Design review of a minibinder against bacterial cytidine deaminase

The most distinctive residue of this site on bacterial cytidine deaminase was its N-terminal methionine, which lay among side chains from two strands and a helix of a 63-residue minibinder. All structures and changes in binding described here were computed, and none was measured.

Target sequence: MKKHIITTSYTEFASDTELAGADLELLKTARTVAKCAYAPYSKFYVGAALRLENGIIVTGNNQENAAYPSGMCAERVAIFAAGANYPDYAIDSIAICCVTASANGKPFSPCGGCRQVLFEYENRSKKPMRIILGGMTGIIYLISSVKDLLPLSFVGDFLKK

Starting binder: REKTLEIEIYPDDDGDEYTIEATLRDENDNQVEYKELYMPIDPDMTDQQVIQEGWDMASSEVW

The two are predicted to dock like this:
């Protein structure tokens, strides 16, 4: 493999007070639903709240399973419900919150599989999905597009050949 | 405040590891974090898989 260079940008906010009101409302919703997650095995309670382009908010939280592959992350619970109930509306933004604080105070990022699911929906709508990452308090990241979380994403173009 | 994460991934001179350099820059283009990570070369991985894994490792160290 030759040398690869990947560059991405994101916005860091020191606290809630720096976040726009609509984005803060969405993050607060994610915090609320995170507390209701079913996470007896990992104890990592994660919540997600997405806003559709028409203003509707859809939520999810992680649902774990003793057979770990049968579990579902918060992002997928929310986005699949949105896709099922509101298939014609783009997702404007999604906020994701983990209750457990990280050692360095930074928000946890979605895993690669969840990033790919988010990308599918962003790509379908051809409009960027804004991603707000935060904990119960502290530093918040705003990422302008799923492409910034998944720079070499799997796209359906490989399958259409 | 806008930050930029740059990740470089390349095989080392000996050909047994990839080197992953992660540089975080602030809005004024100042380097504010730098990490150097290493990943063993796995001949069963495609270039796309290597790039994705290197990205995941580096972003988790900086973010």
């Amino acid at each position: 493999m030759k040398k690869h260079i990947i560059t991405t940008s994101y916005t860091e906010f020191a606290s809630d007070t720096e976040l726009a009101g609509a984005d803060l409302e969405l993050l607060k919703t994610a915090r609320t639903v995170a507390k209701c997650a079913y996470a007896p095995y990992s104890k990592f309670y994660v919540g997600a709240a997405l806003r559709l382009e028409n203003g509707i908010i859809v939520t999810g939280n992680n649902q774990e399973n003793a057979a770990y592959p049968s579990g579902m992350c918060a992002e997928r619970v929310a986005i699949f419900a949105a896709g099922a109930n509101y298939p014609d509306y783009a997702i404007d933004s999604i906020a994701i919150c983990c209750v457990t604080a990280s050692a360095n105070g930074k928000p946890f990022s979605p895993c690669g599989g969840c990033r790919q699911v988010l990308f599918e929906y962003e790509n379908r709508s051809k409009k960027p999905m804004r991603i707000i990452l935060g904990g119960m308090t502290g530093i918040i990241y705003l990422i302008s597009s799923v492409k910034d979380l998944l720079p070499l994403s799997f796209v359906g173009d490989f399958l259409k050949k | 405040r806008e930050k930029t994460l740059e990740i470089e991934i390349y095989p080392d001179d000996d050909g047994d590891e990839y080197t992953i350099e992660a540089t975080l820059r602030d809005e004024n283009d100042n380097q504010v974090e730098y990490k150097e990570l290493y990943m063993p070369i796995d001949p069963d991985m495609t270039d796309q898989q290597v790039i994705q894994e290197g990205w995941d490792m580096a972003s988790s160290e900086v973010w």

The binder's first strand paired antiparallel with the target strand running from His4 to Glu12. Its helix lay against target Met1, Ile6 and Pro151, and its terminal Trp63 rested on target Tyr10, Tyr141 and Leu149. Each variant was compared with the working design, meaning the best so far, initially the starting binder.

The first design combined L5M and I9F in the pairing strand. Binder Leu5 made a backbone hydrogen bond with target Thr8, while Ile9 made one with target His4 and packed against Met1. This variant was predicted to bind less tightly than the working design. It had no reliable bound position, so neither replacement could be singled out.

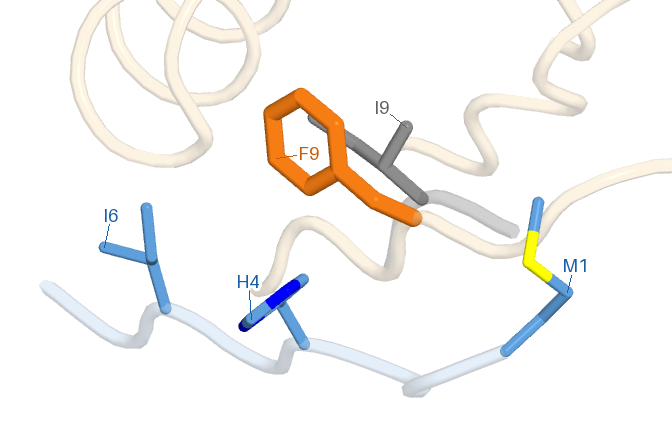
I9F beside target Met1, His4 and Ile6, with the old side chain gray, the new one orange and target residues blue. Throughout, dashed lines are the polar contacts of just the one model drawn; a bond that most other predictions lack is treated as absent in the text.

D56W replaced a helix aspartate that formed a salt bridge with target Arg115. When it was introduced, predicted binding was essentially unchanged. The tryptophan lay against target Gly112 and Arg115, and binder Trp63 reached target Thr8, so added packing may have offset the lost charge pair. The replacement was not kept.

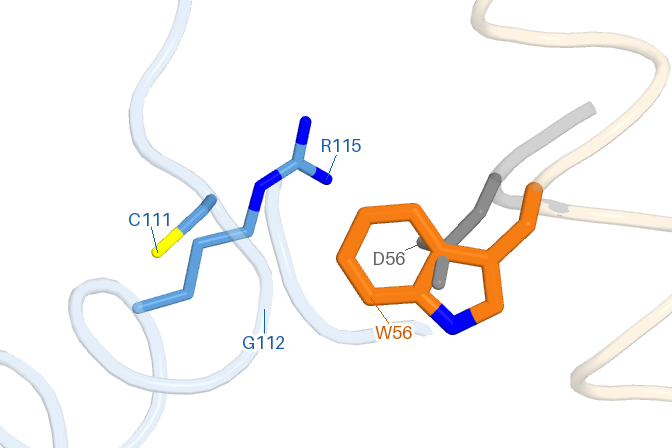
D56W with target Cys111, Gly112 and Arg115.

I9Y changed only the strand isoleucine that met target Met1 and His4. The computed effect was unfavorable, and the binder could not be placed with confidence. Since both designs with a ring here fell behind, the space beside target Met1 may suit a compact aliphatic side chain better.

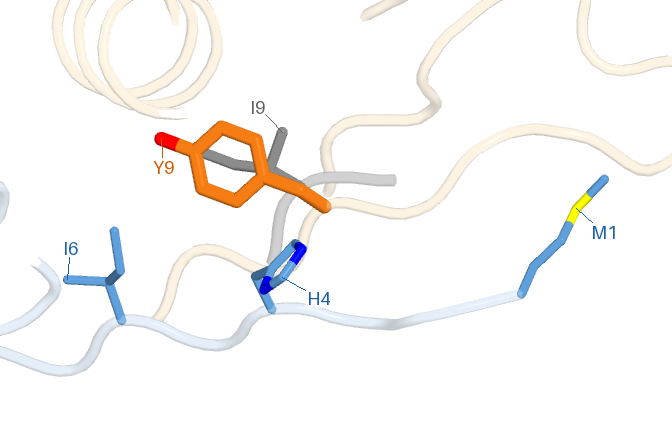
I9Y with target Met1, His4 and Ile6.

R1H altered the start of the strand, where binder Arg1 shared a backbone hydrogen bond with target Glu12. Predicted affinity stayed level with the working design. Histidine kept the bond, as might be expected of a main-chain interaction, and was not carried forward.

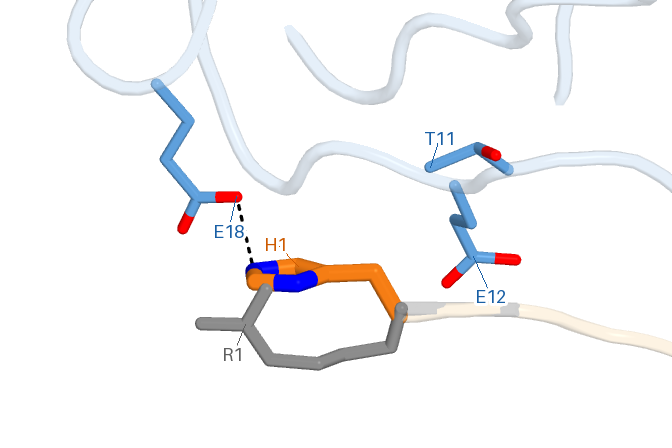
R1H near target Thr11, Glu12 and Glu18.

Q52Y in the helix came with W63D at the terminus. Binder Gln52 only grazed target Leu150 and Leu152, whereas Trp63 hydrogen-bonded to target Tyr10 and covered it along with Ser109, Tyr141, Ile143 and Leu149. The modelled consequence was weakened binding. Both new residues made only glancing contact, and the salt bridge from binder Glu33 to target Lys106 disappeared. A small carboxylate probably suited the largely hydrophobic patch poorly, although Q52Y may have contributed.

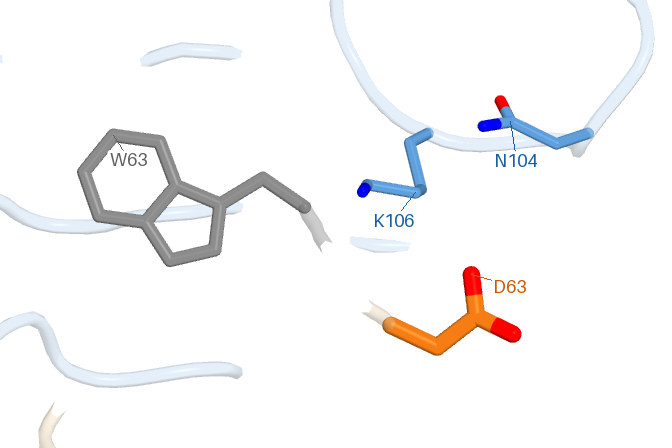
W63D near target Asn104 and Lys106, with the old binder laid onto the new pose.

Another design paired Q48L with W63F, changing the same tryptophan and a helix glutamine that brushed target Leu152, Phe154 and Phe158. It was predicted to bind about as tightly as the working design and was set aside. Binder Leu48 scarcely reached target Leu152. Phe63 lacked the hydrogen bond but still covered target Tyr10, Ser109, Tyr141 and Leu149, suggesting that nonpolar coverage mattered more than that bond.

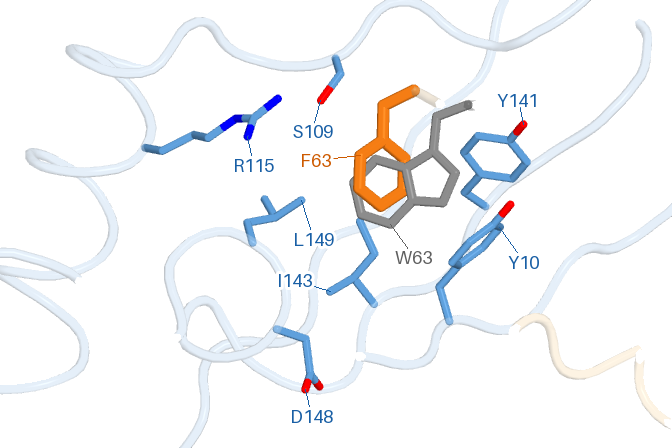
W63F among target residues including Tyr10, Ser109, Tyr141 and Leu149.

E2V replaced a strand glutamate that rested against target Ser9. Introducing it left modelled binding much as it was. Valine only skimmed target Ser9, Tyr10 and Thr11, so the original packing probably contributed little. The starting binder remained the working design.

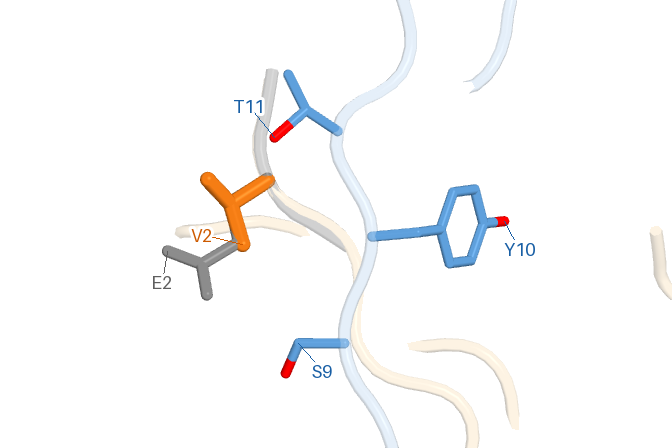
E2V beside target Ser9, Tyr10 and Thr11.

L5V was combined with K35Y. Binder Leu5 paired with the backbone of target Thr8, and Lys35, on the third strand, had no lasting target contact. The predicted effect was favorable, and this became the working design. Val5 kept the backbone bond and added packing against target Tyr10, while Tyr35 lightly touched target Lys106. Binder Trp63 gained target Thr8, but the Asp56 salt bridge was lost, as was packing by binder Glu8 on target Lys3 and binder Ile51 on target Ile6. Valine's preference for strands may have helped, though neither replacement was tested alone.

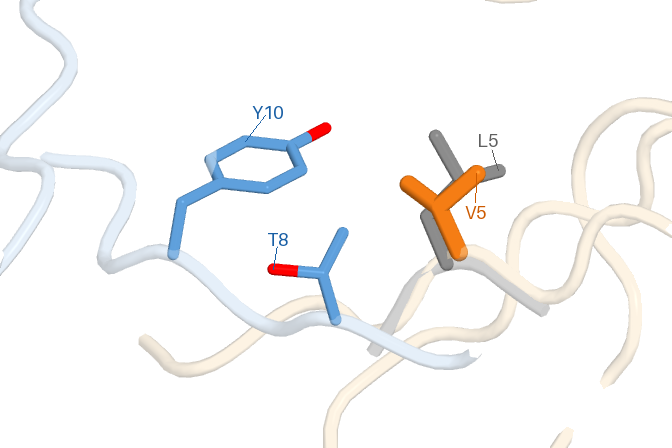
L5V with target Thr8 and Tyr10.

I7V and Q48L followed. Binder Ile7 paired with the backbone of target Ile6, and Gln48 now made no steady contact from the helix. Against the new working design, computed affinity held at baseline, and neither was kept. Val7 preserved the pairing, Leu48 packed against target Leu152, and binder Trp55 reached target Thr8. The extra contact apparently added little.

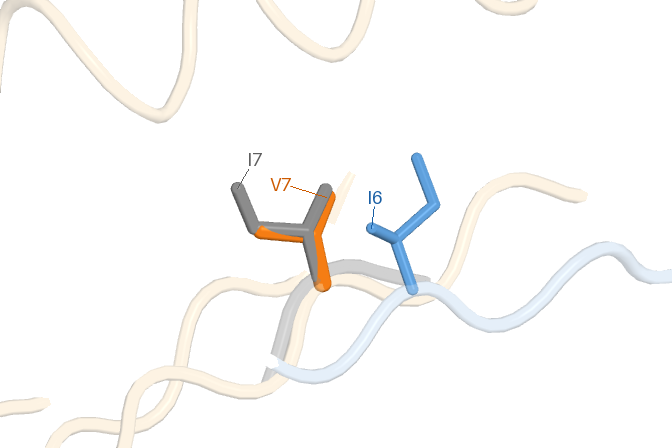
I7V opposite target Ile6.

I9D and W63I changed opposite ends of the interface, where binder Ile9 met target Met1 and His4, and Trp63 covered target Thr8, Tyr10, Tyr141 and Leu149. The predicted consequence was greatly weakened binding, with no dependable bound structure. A charge beside the nonpolar methionine was a plausible cause, but this design alone could not separate the replacements.

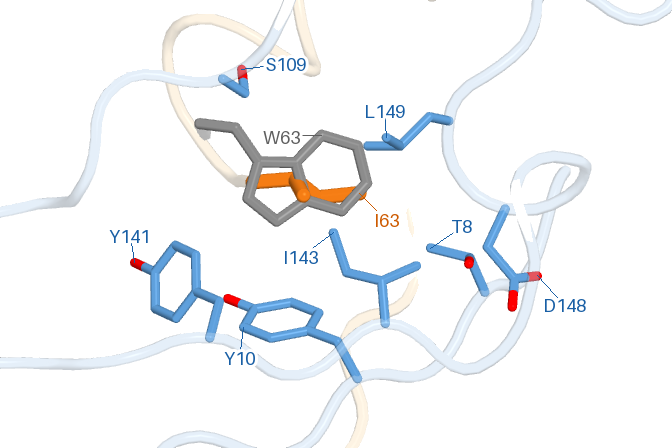
W63I among target residues including Thr8, Tyr10, Tyr141 and Leu149.

I7V, opposite target Ile6, was next paired with E33D, which shortened the third-strand glutamate that bridged to target Lys106. The variant was expected to bind about as tightly as the working design and was not adopted. Val7 again held its backbone bond, while Asp33 lost steady contact with the target, suggesting that the salt bridge was dispensable.

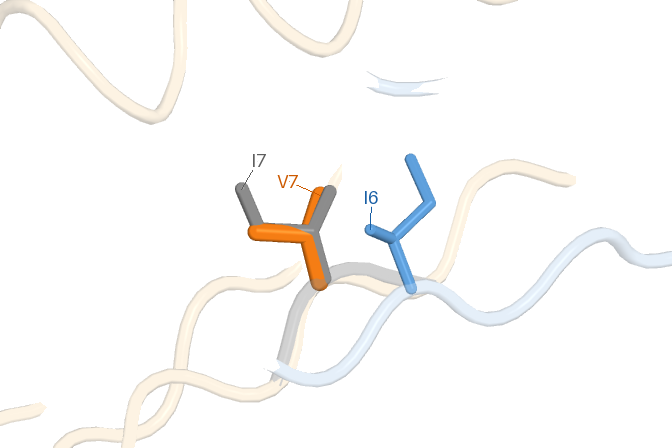
I7V beside target Ile6.

V50A and S59T both lay in the helix, where Val50 packed against target Met1 and Ser59 just reached target Arg115. When they were introduced, predicted binding weakened. Ala50 no longer held the methionine, although Thr59 hydrogen-bonded to target Arg115 and binder Glu8 and Trp55 gained packing. Lost enclosure of target Met1 may have outweighed those gains, or the branched threonine may have sat poorly in a helix.

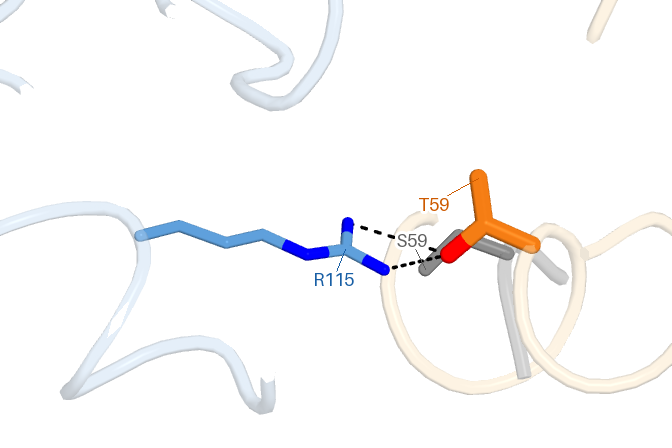
S59T with target Arg115.

I7W put a large ring on the strand residue paired with target Ile6. Its computed effect was strongly unfavorable. Trp7 kept the backbone bond and packed against target Ile6, but binder Gln52 lost target Pro151 and binder Trp63 lost target Thr8. Since valine was tolerated here, the added bulk probably disturbed how the rest of the binder sat.

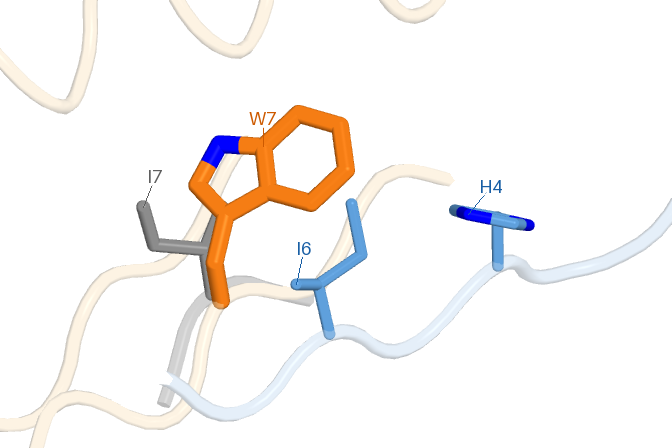
I7W with target His4 and Ile6.

V50F and Q52F replaced helix residues that touched target Met1 and Pro151, respectively. Relative to the working design, they lowered predicted affinity. Phe52 spread across target Gly112, Pro151 and Phe154, but Phe50 made no stable target contact. As with alanine at position 50, losing the methionine contact was a possible cause. However, both designs with a ring at position 52 also fell behind, so responsibility remained unclear.

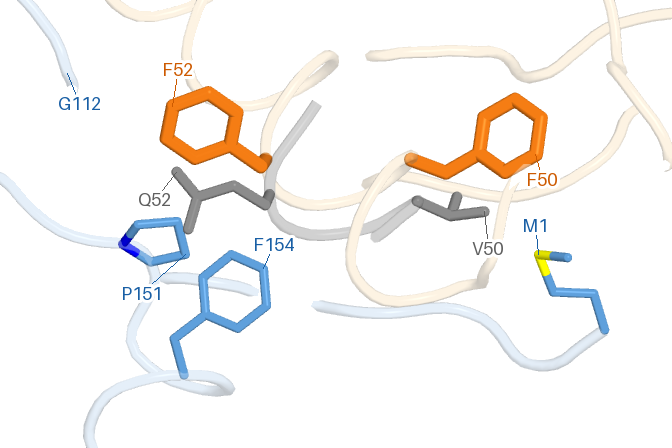
Q52F and V50F with target Met1, Gly112, Pro151 and Phe154.

E33Y removed the third-strand salt bridge partner of target Lys106. The modelled result was weaker binding. Tyr33 found no steady target contact, and binder Trp55 lost its packing and hydrogen bond to target Leu149, while taking over target Thr8 from Trp63. Because aspartate had given up the same bridge without evident cost, these indirect changes seemed the likelier explanation.

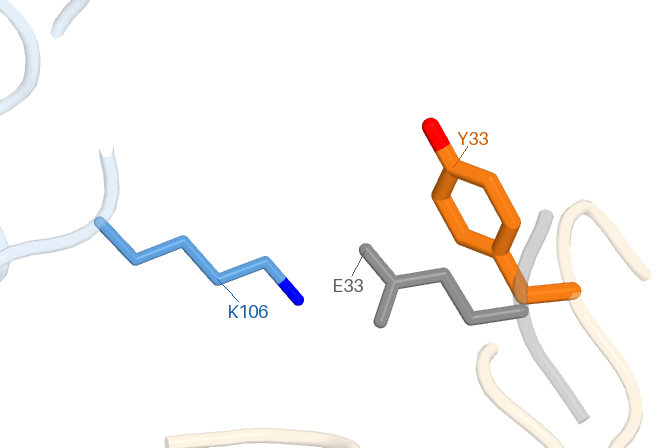
E33Y near target Lys106.

W63I was then made alone, replacing the tryptophan on target Thr8, Tyr10, Tyr141 and Leu149. The variant was predicted to bind about as tightly as the working design, which stayed in place. Isoleucine retained both tyrosines and the leucine. Binder Ile51 and Trp55 gained packing, and Glu61 gained a backbone hydrogen bond to target Lys106. A ring thus seemed unnecessary here, which pointed to I9D as the main liability in the earlier pair.

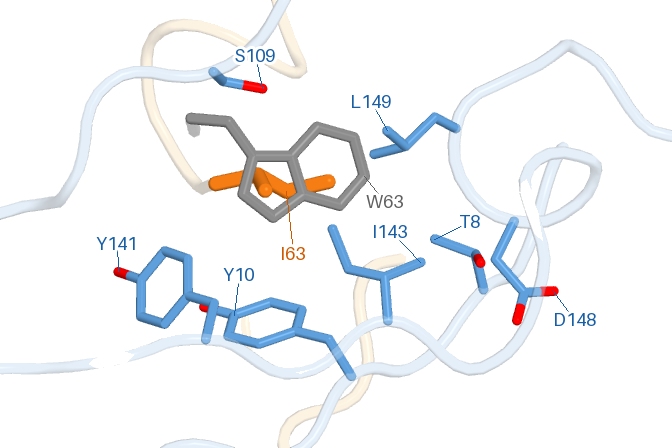
W63I with target residues including Tyr10, Tyr141, Ile143 and Leu149.

K3I replaced a strand lysine that paired with the backbone of target Tyr10, packed against Tyr10 and Glu12, and formed a salt bridge with the latter. Introducing it improved predicted binding, and it was kept. Ile3 held the bond and packing with target Tyr10, while binder Arg1 took over the bridge to target Glu12. Binder Val5 gained packing on target Thr8, and binder Leu24 lost its contact with the tyrosine. A strand-favoring hydrophobic residue probably suited that ring, with a neighbor available to supply the charge.

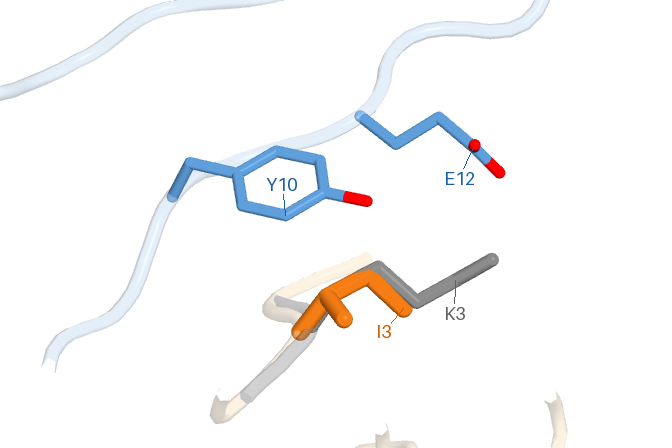
K3I with target Tyr10 and Glu12.

The best design overall carried K3I, L5V and K35Y. It was predicted to bind far better than the starting binder, and its interface was modelled with confidence.

Final binder: REITVEIEIYPDDDGDEYTIEATLRDENDNQVEYYELYMPIDPDMTDQQVIQEGWDMASSEVW

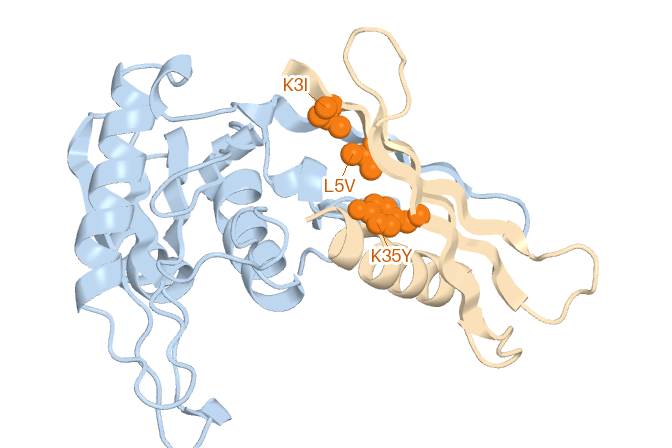
The final complex, with the target pale blue, the binder pale orange and side chains that differ from the start as orange spheres.

The predictions favored a binder strand paired with target His4 to Glu12 through binder positions 1, 3, 5, 7 and 9. Compact, branched hydrophobic residues suited most of it: isoleucine at 3 and 9, isoleucine or valine at 7, and valine at 5, whose benefit was not separated from that of Tyr35. Binder Arg1 supplied a charge for target Glu12. Tryptophan at 7 and aromatic or acidic residues at 9 were the replacements to avoid.

Beyond the strand, the predictions favored enclosing target Met1 with binder Ile9, Tyr18, Val50 and Ile51, and keeping binder Trp55 against target Leu149. Position 63 accepted tryptophan, phenylalanine or isoleucine over target Tyr10, Tyr141 and Leu149. Tyrosine at 33 was disfavored, as were paired replacements that resized Val50, put a ring at 52 or placed aspartate at 63. The salt bridges to target Lys106 and Arg115 appeared to matter less than a close nonpolar fit alongside the paired strands.